The target is a type II toxin-antitoxin system RelE/ParE family toxin, its residues written without a prefix: MYRVEVKPSVWKDLRRLPAGMVARIRRWIDSLASNPFPNQCVKLSNAERLWRIRVGDYRIVYEVDTAARLVIVYYVRHRREVYRGI

The starting antibody Fv has heavy (H:) and light (L:) chains, each numbered sequentially: VH: QVQLQQSGPRLVRPSQTLSLTCAISGDSISHMWYSWSWIRQSPSRGLEWLGRTYSKSPEYNDYAVSVKSRITVNPDTSRNQFTLQLNSVTPEDTALYYCAREGLGDRDSIGTFRYWGQGTLVTVSS VL: QSALTQPASVSGSPGQSITISCTGTSSDFGRYGYVSWYQQHPDKAPKVLLYEVSKRASGVSSRFSGSKSGNTASLTISGLQAEDQADYHCSSDTSSGLIVFGGGTKLTVL

In silico complex, binder last:
């Protein structure tokens, strides 16, 4: 099992979403503990350790450290705004 | 069962630092779907939210504008607790102080405080 | 600085309905209506009644209901009972992510 952590930016991002979308995104983030590389994930080509998952019009961007068995979720943003904070 | 237990001195002199501790049982301070807040209450101002910590990164904490220059909320993950430090207190900081768990999501909705500490009345007086 | 405005006191007789208002600016309430209501009896911590404007917390009577129109949220208590005598507070997750509370309302049951 991986330890999953979120950055405070994730909390700030989720405050701007309706509760139904928040619930969907939380379920995906929780699932990263058992599988940090689901079939839907995509490695970000301009970053060594960053991955994304699509949830509707939003993207979950996270880092995986396989040696430490740690997942760090960085932000949840609209597909047009991904990469602005990295 | 989630429980928040407060401790700290009840009398503080003006200009000193008010420090309070909130110990968490039945939950982890590092739980990614909660943040941890301090709230105070006085007859003249009612309930007043002071700030929150997201546990591991205090530079990302949020603080109320009215106290932002004087407040620090520090998580201590090894002891499963968090502290309030309020510097340069005056008699206007006399209040009943609470810690509380703040939710994000459908179980504990955004900005909702389901679990509260018992409260600590802090008097600022010479 | 004032956050949300509530009446200082309201009163009602057993069996009646009362409504407590909570008014702020549009930025005080944010886009998605994350308004909560708390009941506080003397010498006790607040207890959440409602969240997301109108959803009741677990174990809260259906006599408690909530709504919001524009920049005013409302708590309605129907079928007033003596144990409803308490202070009531609203709170909001603002557009900036900071929390604001109302000034509180003392409910007296006559």
């Amino acid at each position: 099992m991986y330890r999953v952590e979120v950055k405070p930016s994730v909390w700030k991002d989720l405050r701007r979403l309706p509760a139904g979308m928040v619930a969907r995104i939380r379920r995906w983030i929780d699932s990263l503990a058992s599988n940090p590389f689901p079939n839907q994930c995509v490695k970000l080509s301009n970053a060594e350790r960053l991955w994304r998952i699509r949830v509707g019009d939003y993207r979950i961007v996270y880092e995986v450290d396989t040696a430490a068995r740690l997942v760090i979720v960085y932000y949840v943003r609209h597909r047009r705004e991904v990469y602005r904070g990295i | 069962q989630v429980q928040l237990q407060q401790s700290g001195p009840r009398l503080v002199r003006p200009s000193q630092t008010l420090s309070l501790t909130c110990a968490i049982s039945g939950d982890s301070i590092s739980h990614m779907w909660y943040s941890w807040s301090w709230i105070r209450q006085s007859p003249s101002r009612g309930l007043e939210w002071l700030g929150r910590t997201y546990s591991k990164s205090p530079e990302y904490n949020d603080y109320a504008v009215s106290v932002k220059s004087r407040i620090t909320v520090n998580p201590d993950t090894s002891r499963n607790q968090f502290t309030l430090q309020l510097n340069s207190v005056t008699p206007e900081d006399t209040a009943l102080y609470y810690c509380a768990r703040e939710g994000l999501g459908d179980r504990d909705s955004i900005g909702t405080f389901r679990y509260w500490g018992q409260g600590t009345l802090v008097t600022v007086s010479s | 600085q004032s956050a949300l405005t509530q009446p200082a006191s309201v009163s009602g007789s057993p069996g009646q309905s009362i409504t407590i208002s909570c008014t702020g600016t549009s930025s005080d309430f944010g886009r998605y209506g994350y308004v909560s209501w708390y009941q506080q009896h003397p010498d006790k911590a607040p207890k959440v009644l409602l969240y997301e404007v109108s959803k009741r917390a677990s174990g809260v009577s259906s006599r408690f209901s909530g709504s919001k129109s524009g920049n005013t949220a409302s708590l309605t208590i129907s079928g007033l009972q003596a144990e409803d005598q308490a202070d009531y507070h609203c709170s909001s997750d603002t557009s900036s992510g900071l929390i604001v509370f109302g000034g509180g309302t003392k409910l007296t049951v006559l």

Every structure and outcome here reflects a computed view of the interface rather than a laboratory measurement.

Q: Should H:methionine 32 to phenylalanine go into the template, our running best design?

A: No; it is predicted to undermine binding severely. In CDR-H1, H:Met32 rests against the target's strand residues Val4 and Val6 and makes a backbone hydrogen bond to Trp11. The variant cannot be placed reliably on the target, so there are no new contacts to explain the loss.

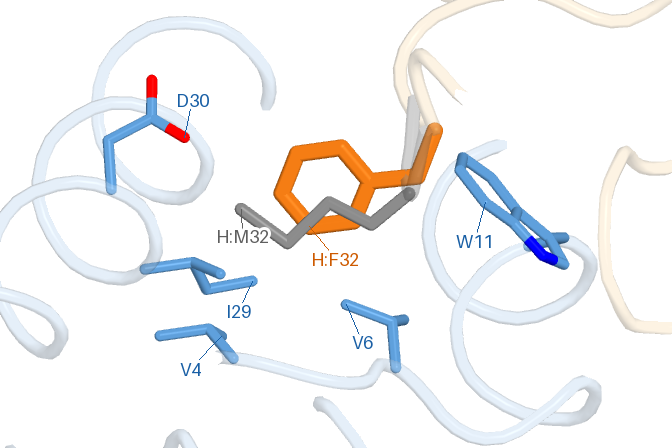
H:methionine 32 to phenylalanine, with the old side chain gray, the new one orange, and target Val4, Val6, Trp11, Ile29 and Asp30 blue. These views use one predicted model apiece and draw its polar contacts as dashes; the text counts only contacts that most of the models share.

Q: What does H:tryptophan 33 to tyrosine do to the strength of the complex?

A: It weakens the modelled complex greatly. H:Trp33, also in CDR-H1, lies against the target's helical Leu14, Arg26 and Ile29 and hydrogen-bonds to Asp30. With tyrosine, no dependable binding mode emerges. Its smaller ring probably cannot cover that surface and reach Asp30 at once.

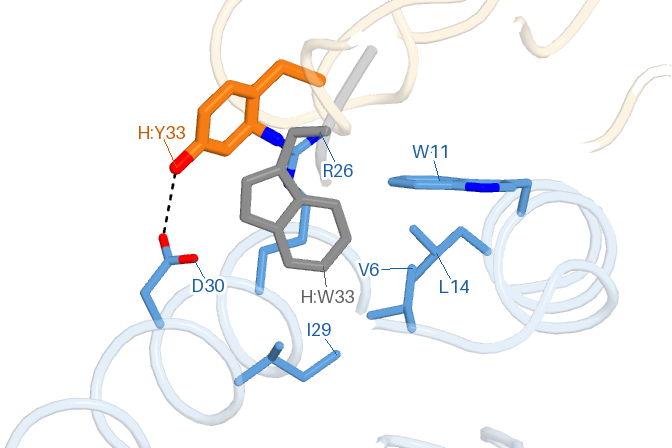
H:tryptophan 33 to tyrosine, with target Leu14, Arg26, Ile29 and Asp30.

Q: Is the H:tryptophan 33 to glutamate variant a downgrade from the template?

A: Yes, a large predicted downgrade. The binder's placement is again uncertain. Glutamate removes the broad ring and would put a negative charge near target Asp30, plausibly exchanging a hydrogen bond for repulsion.

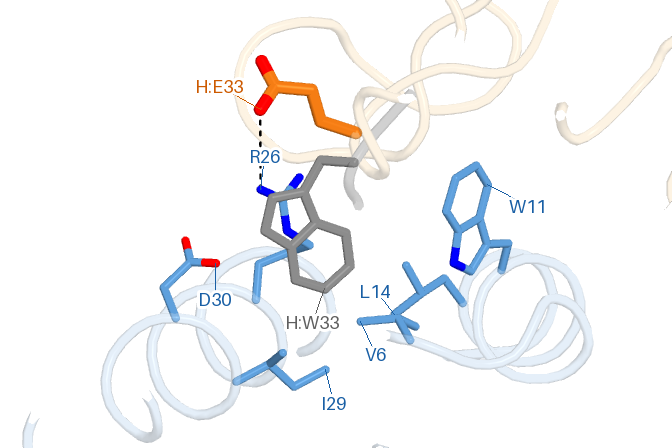
H:tryptophan 33 to glutamate, with target Leu14, Arg26, Ile29 and Asp30.

Q: Should H:leucine 104 to tryptophan go into affinity maturation?

A: Yes; it is predicted to boost binding, and this variant becomes the template. In CDR-H3, H:Leu104 touches target Trp11 and Leu14. Tryptophan keeps both and adds packing and a backbone hydrogen bond with Arg26, suggesting that it fills space leucine leaves empty. Nearby, H:Trp33 gains contact with Val6 and H:Ser35 with Trp11, although the framework's H:Asp62 loses its salt bridge to Lys12.

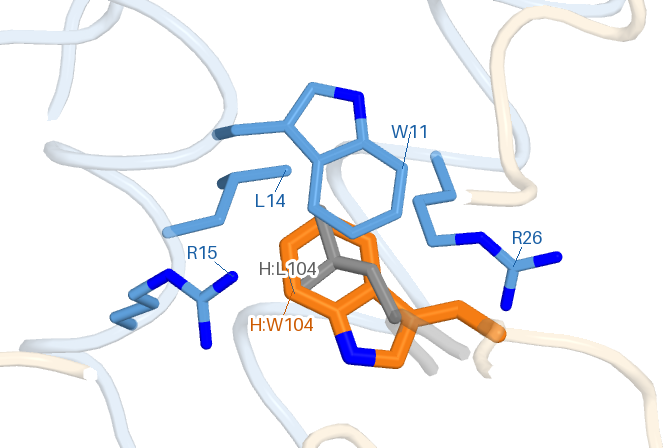
H:leucine 104 to tryptophan, with target Trp11, Leu14, Arg15 and Arg26.

Q: How does H:arginine 52 to asparagine affect the strength of the complex?

A: It is predicted to weaken it. H:Arg52, in CDR-H2, sits close to target Arg15, so removing its positive charge looks attractive. Yet asparagine makes no lasting target contact, and H:Trp104 loses its packing against Arg26. The arginine may help organize the surrounding loops.

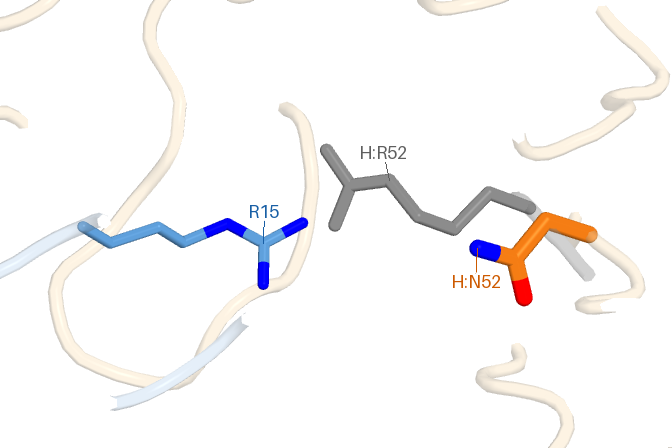
H:arginine 52 to asparagine, with target Arg15.

Q: Is it a downgrade to combine H:methionine 32 to isoleucine, H:arginine 52 to glutamate, H:serine 57 to isoleucine and H:tryptophan 104 to isoleucine?

A: Yes, a steep one in the prediction. In this template H:Met32 touches Val4, Val6, Ile29 and Asp30; of these, isoleucine keeps only Val6. H:Ile104 trades packing against Arg26 for Val22, and H:Trp33 loses Val6. In CDR-H2, H:Ile57 meets Pro8 as serine does, and H:Glu52 gains a salt bridge to Arg15. Lost packing may outweigh that bridge, but the substitutions' effects cannot be separated.

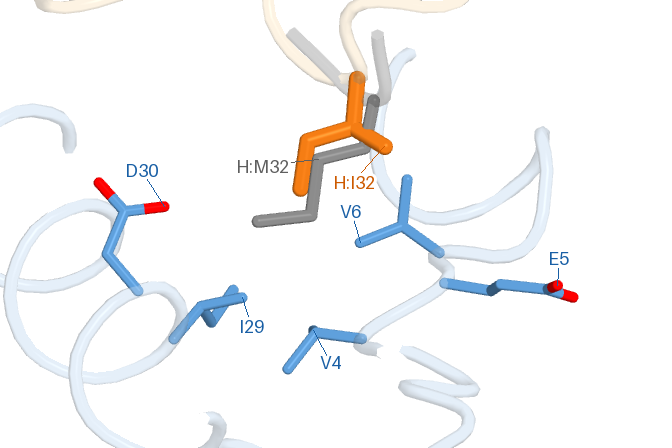
H:methionine 32 to isoleucine, with target Val4, Val6, Ile29 and Asp30.

Q: Should H:methionine 32 to isoleucine, H:tryptophan 33 to aspartate, H:serine 35 to leucine and H:tyrosine 54 to leucine go forward together?

A: No; they are expected to undermine binding badly, and the variant finds no convincing position. In the template, H:Ser35 in CDR-H1 and H:Tyr54 in CDR-H2 both touch Trp11, and the tyrosine hydrogen-bonds to Arg15. Disturbing them could contribute, though the earlier glutamate variant suggests that an acid replacing H:Trp33 is damaging enough.

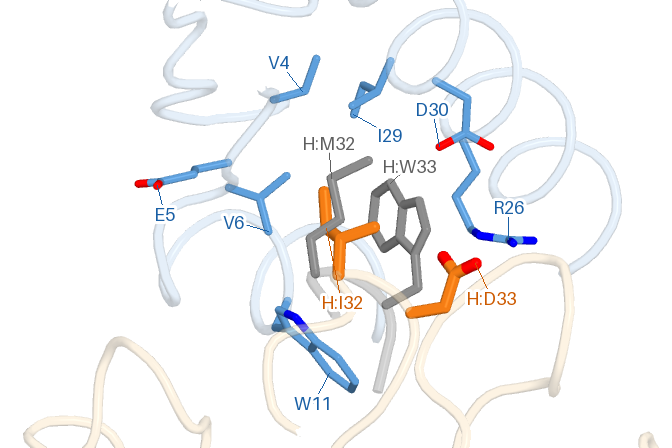
H:methionine 32 to isoleucine and H:tryptophan 33 to aspartate, laid onto the template's pose, with target Val4, Val6, Arg26 and Asp30.

Q: What does H:glutamate 102 to serine do to the strength of the complex?

A: Nothing notable is predicted, and the template keeps glutamate. This CDR-H3 residue forms a salt bridge with target Arg15, whereas serine has no stable partner on the target. The bridge appears dispensable, perhaps because L:Asp93 also pairs with Arg15.

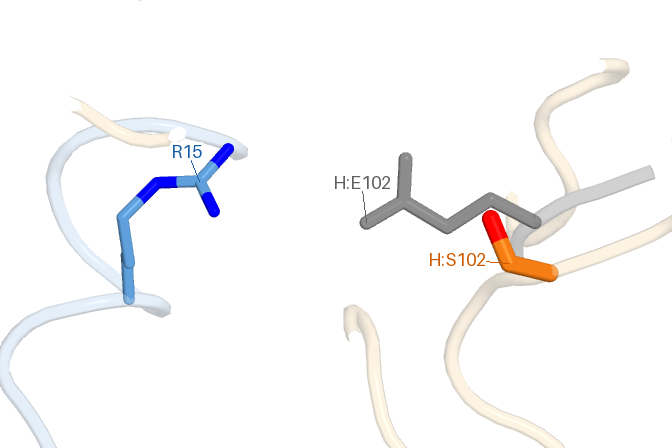
H:glutamate 102 to serine, with target Arg15.

Q: Should a variant with H:arginine 52 to glutamine, H:glycine 103 to tyrosine and H:isoleucine 110 to glutamate count as a downgrade?

A: Yes, a major computed downgrade, with no trustworthy arrangement of the complex. In the template's CDR-H3, H:Gly103 grazes Trp11 and H:Ile110 leans on Arg15. Tyrosine might crowd the site or restrict the loop, but replacing H:Arg52 is already costly alone, so the cause remains open.

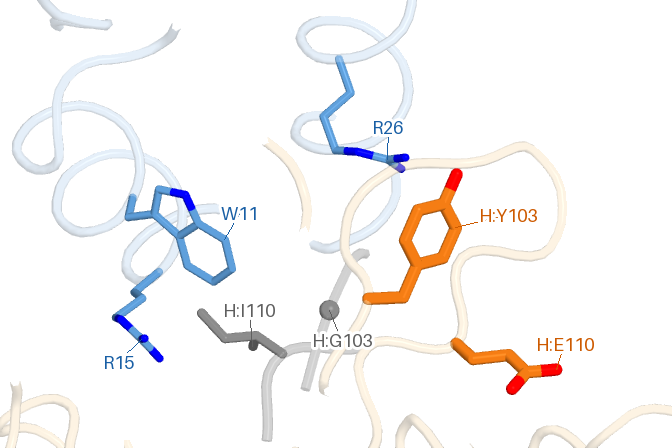
H:isoleucine 110 to glutamate and H:glycine 103 to tyrosine, laid onto the template's pose, with target Trp11, Arg15 and Arg26.

Q: Does H:arginine 52 to serine belong in affinity maturation?

A: No; predicted binding falls sharply. Serine removes the like charge beside Arg15 but holds no target contact itself. H:Trp104 gains packing against Arg15 while losing it against Leu14 and Arg26, and H:Trp33 loses Val6. This supports an indirect role for H:Arg52 in positioning the tryptophans.

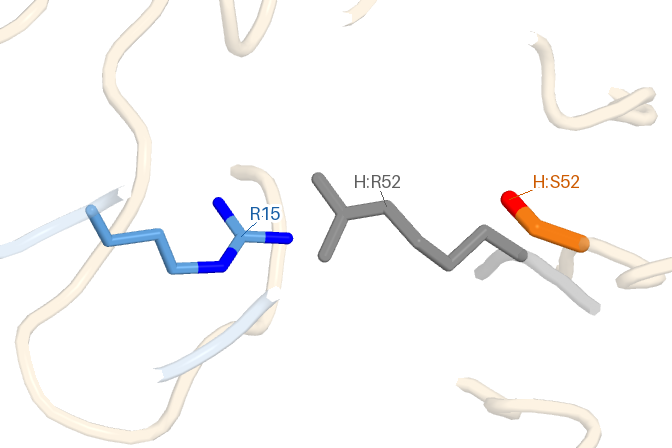
H:arginine 52 to serine, with target Arg15.

Q: What do H:methionine 32 to valine, H:tryptophan 33 to phenylalanine and H:glycine 103 to valine do to the complex?

A: They are predicted to weaken it greatly, leaving its geometry unresolved. H:Val32 has less reach than methionine, H:Phe33 lacks the donor that bonds to Asp30, and H:Val103 adds bulk near Trp11. Any of these could matter; hydrophobic character alone seems insufficient.

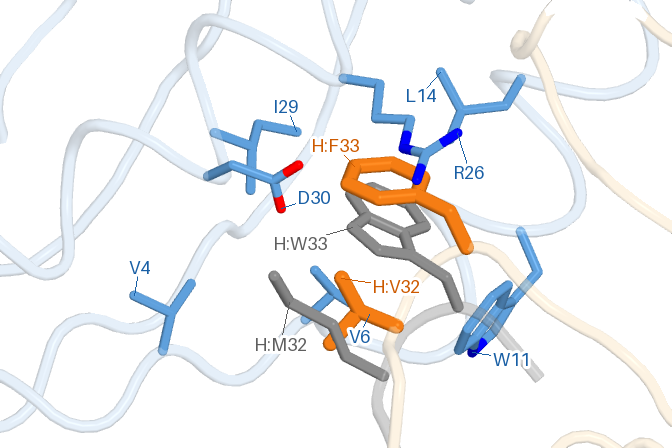
H:tryptophan 33 to phenylalanine and H:methionine 32 to valine, with target Val4, Val6, Leu14, Ile29 and Asp30.

Q: Is a variant with H:methionine 32 to aspartate, H:glutamate 102 to histidine, L:tyrosine 34 to histidine and L:aspartate 93 to glutamine a downgrade?

A: Yes, a large one by prediction, and the binder has no reliable placement. Both acids that pair with Arg15 disappear, H:Glu102 and CDR-L3's L:Asp93. So does CDR-L1's L:Tyr34, which hydrogen-bonds to the backbone of Leu17 and Ala19. H:Asp32 would also bring charge beside the target's valines and Asp30, another plausible cost.

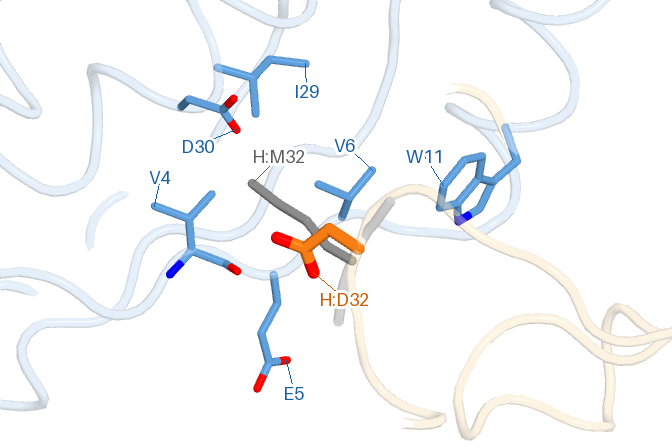
H:methionine 32 to aspartate, with target Val4, Val6, Ile29 and Asp30.

Q: Should H:methionine 32 to tyrosine, L:arginine 31 to serine and L:serine 95 to tyrosine go forward?

A: Yes; together they are expected to boost binding, and all three enter the template. H:Tyr32 keeps Val4, Val6 and the backbone bond to Trp11, exchanging packing against Ile29 and Asp30 for a hydrogen bond to Asp30. Its hydroxyl may explain the contrast with phenylalanine, although the surrounding sequence differs too. In CDR-L1, L:Ser31 removes a positive charge that skims Arg16. In CDR-L3, L:Tyr95 packs against and hydrogen-bonds to Arg16, where serine has no regular contact. No substitution can take sole credit.

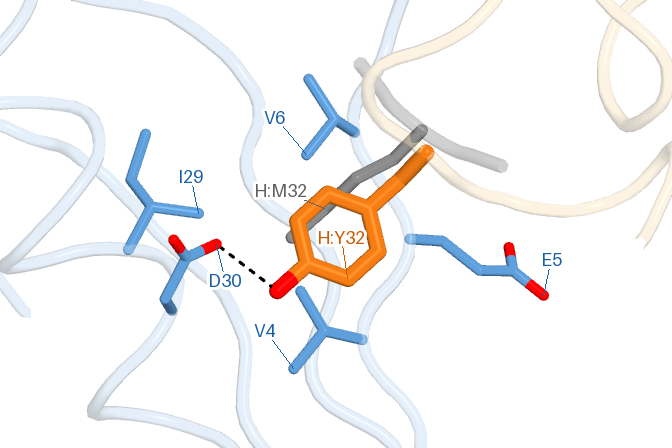
H:methionine 32 to tyrosine, with target Val4, Val6, Ile29 and Asp30.

Q: What do H:serine 35 to alanine, H:arginine 107 to aspartate, H:isoleucine 110 to glutamine and L:alanine 57 to proline do to the complex?

A: They strengthen it in the prediction, and all four join the template. H:Gln110 preserves isoleucine's packing against Trp11 and Arg15 and adds a hydrogen bond to the Trp11 backbone, one possible source of the gain. H:Ala35 touches Trp11 as serine does. H:Asp107 in CDR-H3 and L:Pro57 in CDR-L2, like their predecessors, make no persistent contact, so any contribution from them is unexplained. L:Tyr95 loses its hydrogen bond to Arg16.

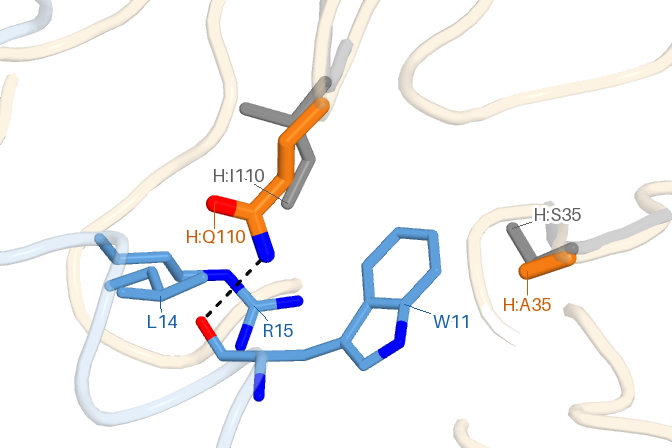
H:isoleucine 110 to glutamine and H:serine 35 to alanine, with target Trp11, Leu14 and Arg15.

Q: Is H:arginine 52 to glutamate, on its own, a downgrade from this template?

A: Yes, a predicted downgrade. Reversing the charge could create a partner for Arg15, but here glutamate forms no sustained target contact. H:Asp62 regains its salt bridge to Lys12, and the contacts leave the decline unexplained.

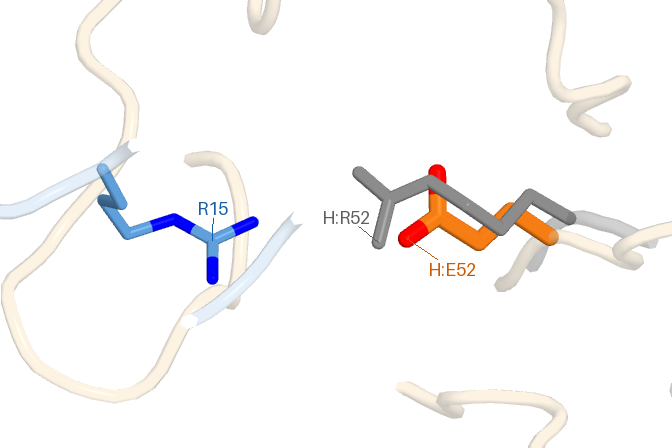
H:arginine 52 to glutamate, with target Arg15.

Q: Should H:tryptophan 33 to phenylalanine, H:lysine 56 to histidine and L:tyrosine 34 to valine be adopted?

A: No; modelled binding suffers heavily. H:Phe33 retains Arg26 and Ile29 but loses Val6, Leu14 and the bond to Asp30. In CDR-H2, H:His56 only brushes Glu5, where lysine forms a salt bridge, and L:Val34 loses a faint contact with Leu17. H:Trp104 also stops packing against Arg26, and H:Gln110 loses its hydrogen bond. H:Tyr32 picks up Ile29 and a backbone bond to Trp11, apparently too little to compensate.

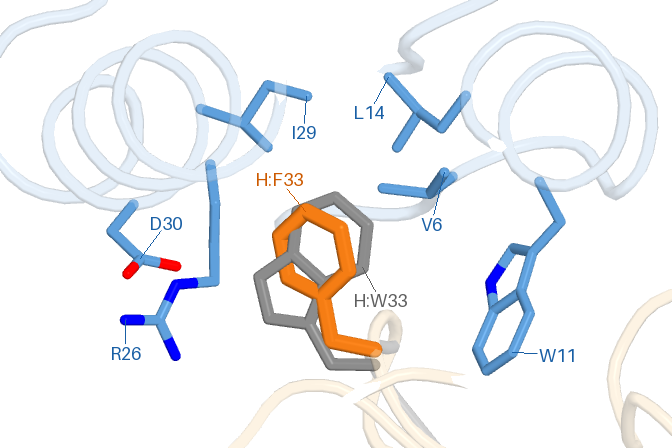
H:tryptophan 33 to phenylalanine, with target Val6, Leu14, Arg26, Ile29 and Asp30.

Q: What does H:tyrosine 60 to phenylalanine do to the strength of the complex?

A: It is predicted to weaken it, so tyrosine stays. Either ring at this CDR-H2 position rests against Pro8. H:Tyr54 gains a hydrogen bond to Arg15 while L:Asp93 loses packing there, which does not clearly explain why the hydroxyl matters.

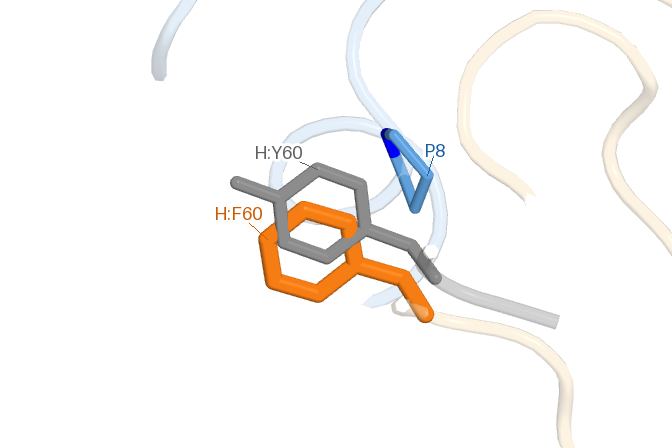
H:tyrosine 60 to phenylalanine, with target Pro8.

The best design overall carries H:Tyr32, H:Ala35, H:Trp104, H:Asp107, H:Gln110, L:Ser31, L:Pro57 and L:Tyr95, and is predicted to bind far better than the start: VH: QVQLQQSGPRLVRPSQTLSLTCAISGDSISHYWYAWSWIRQSPSRGLEWLGRTYSKSPEYNDYAVSVKSRITVNPDTSRNQFTLQLNSVTPEDTALYYCAREGWGDDDSQGTFRYWGQGTLVTVSS VL: QSALTQPASVSGSPGQSITISCTGTSSDFGSYGYVSWYQQHPDKAPKVLLYEVSKRPSGVSSRFSGSKSGNTASLTISGLQAEDQADYHCSSDTYSGLIVFGGGTKLTVL

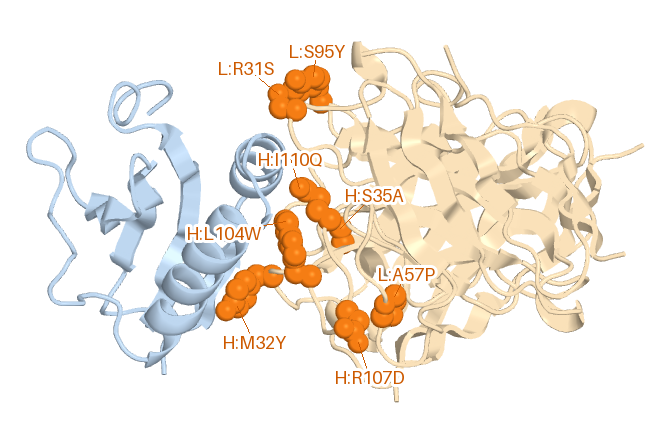
The whole final complex, with the target pale blue, the binder pale orange and side chains that differ from the start as orange spheres.

The predictions favor two large rings, H:Trp33 and H:Trp104, over the target's helical surface of Trp11, Leu14, Val22, Arg26 and Ile29, with H:Trp33 also donating a hydrogen bond to Asp30. Within combined substitutions, they favor side chains that both pack and hydrogen-bond: H:Tyr32 between the strand valines and Asp30, and H:Gln110 against Trp11 and Arg15. Around this core, the preferred design has small H:Ala35 at Trp11, H:Tyr54 and H:Tyr60 at Pro8, L:Tyr32 along Arg16 to Pro18, and salt bridges from H:Lys56 to Glu5 and from L:Asp93 to Arg15. H:Glu102 appears optional.

The predictions disfavor smaller or acidic replacements for H:Trp33, and phenylalanine at heavy-chain positions 32 and 60. They also disfavor every tested replacement of H:Arg52, even though its charge looks mismatched beside target Arg15.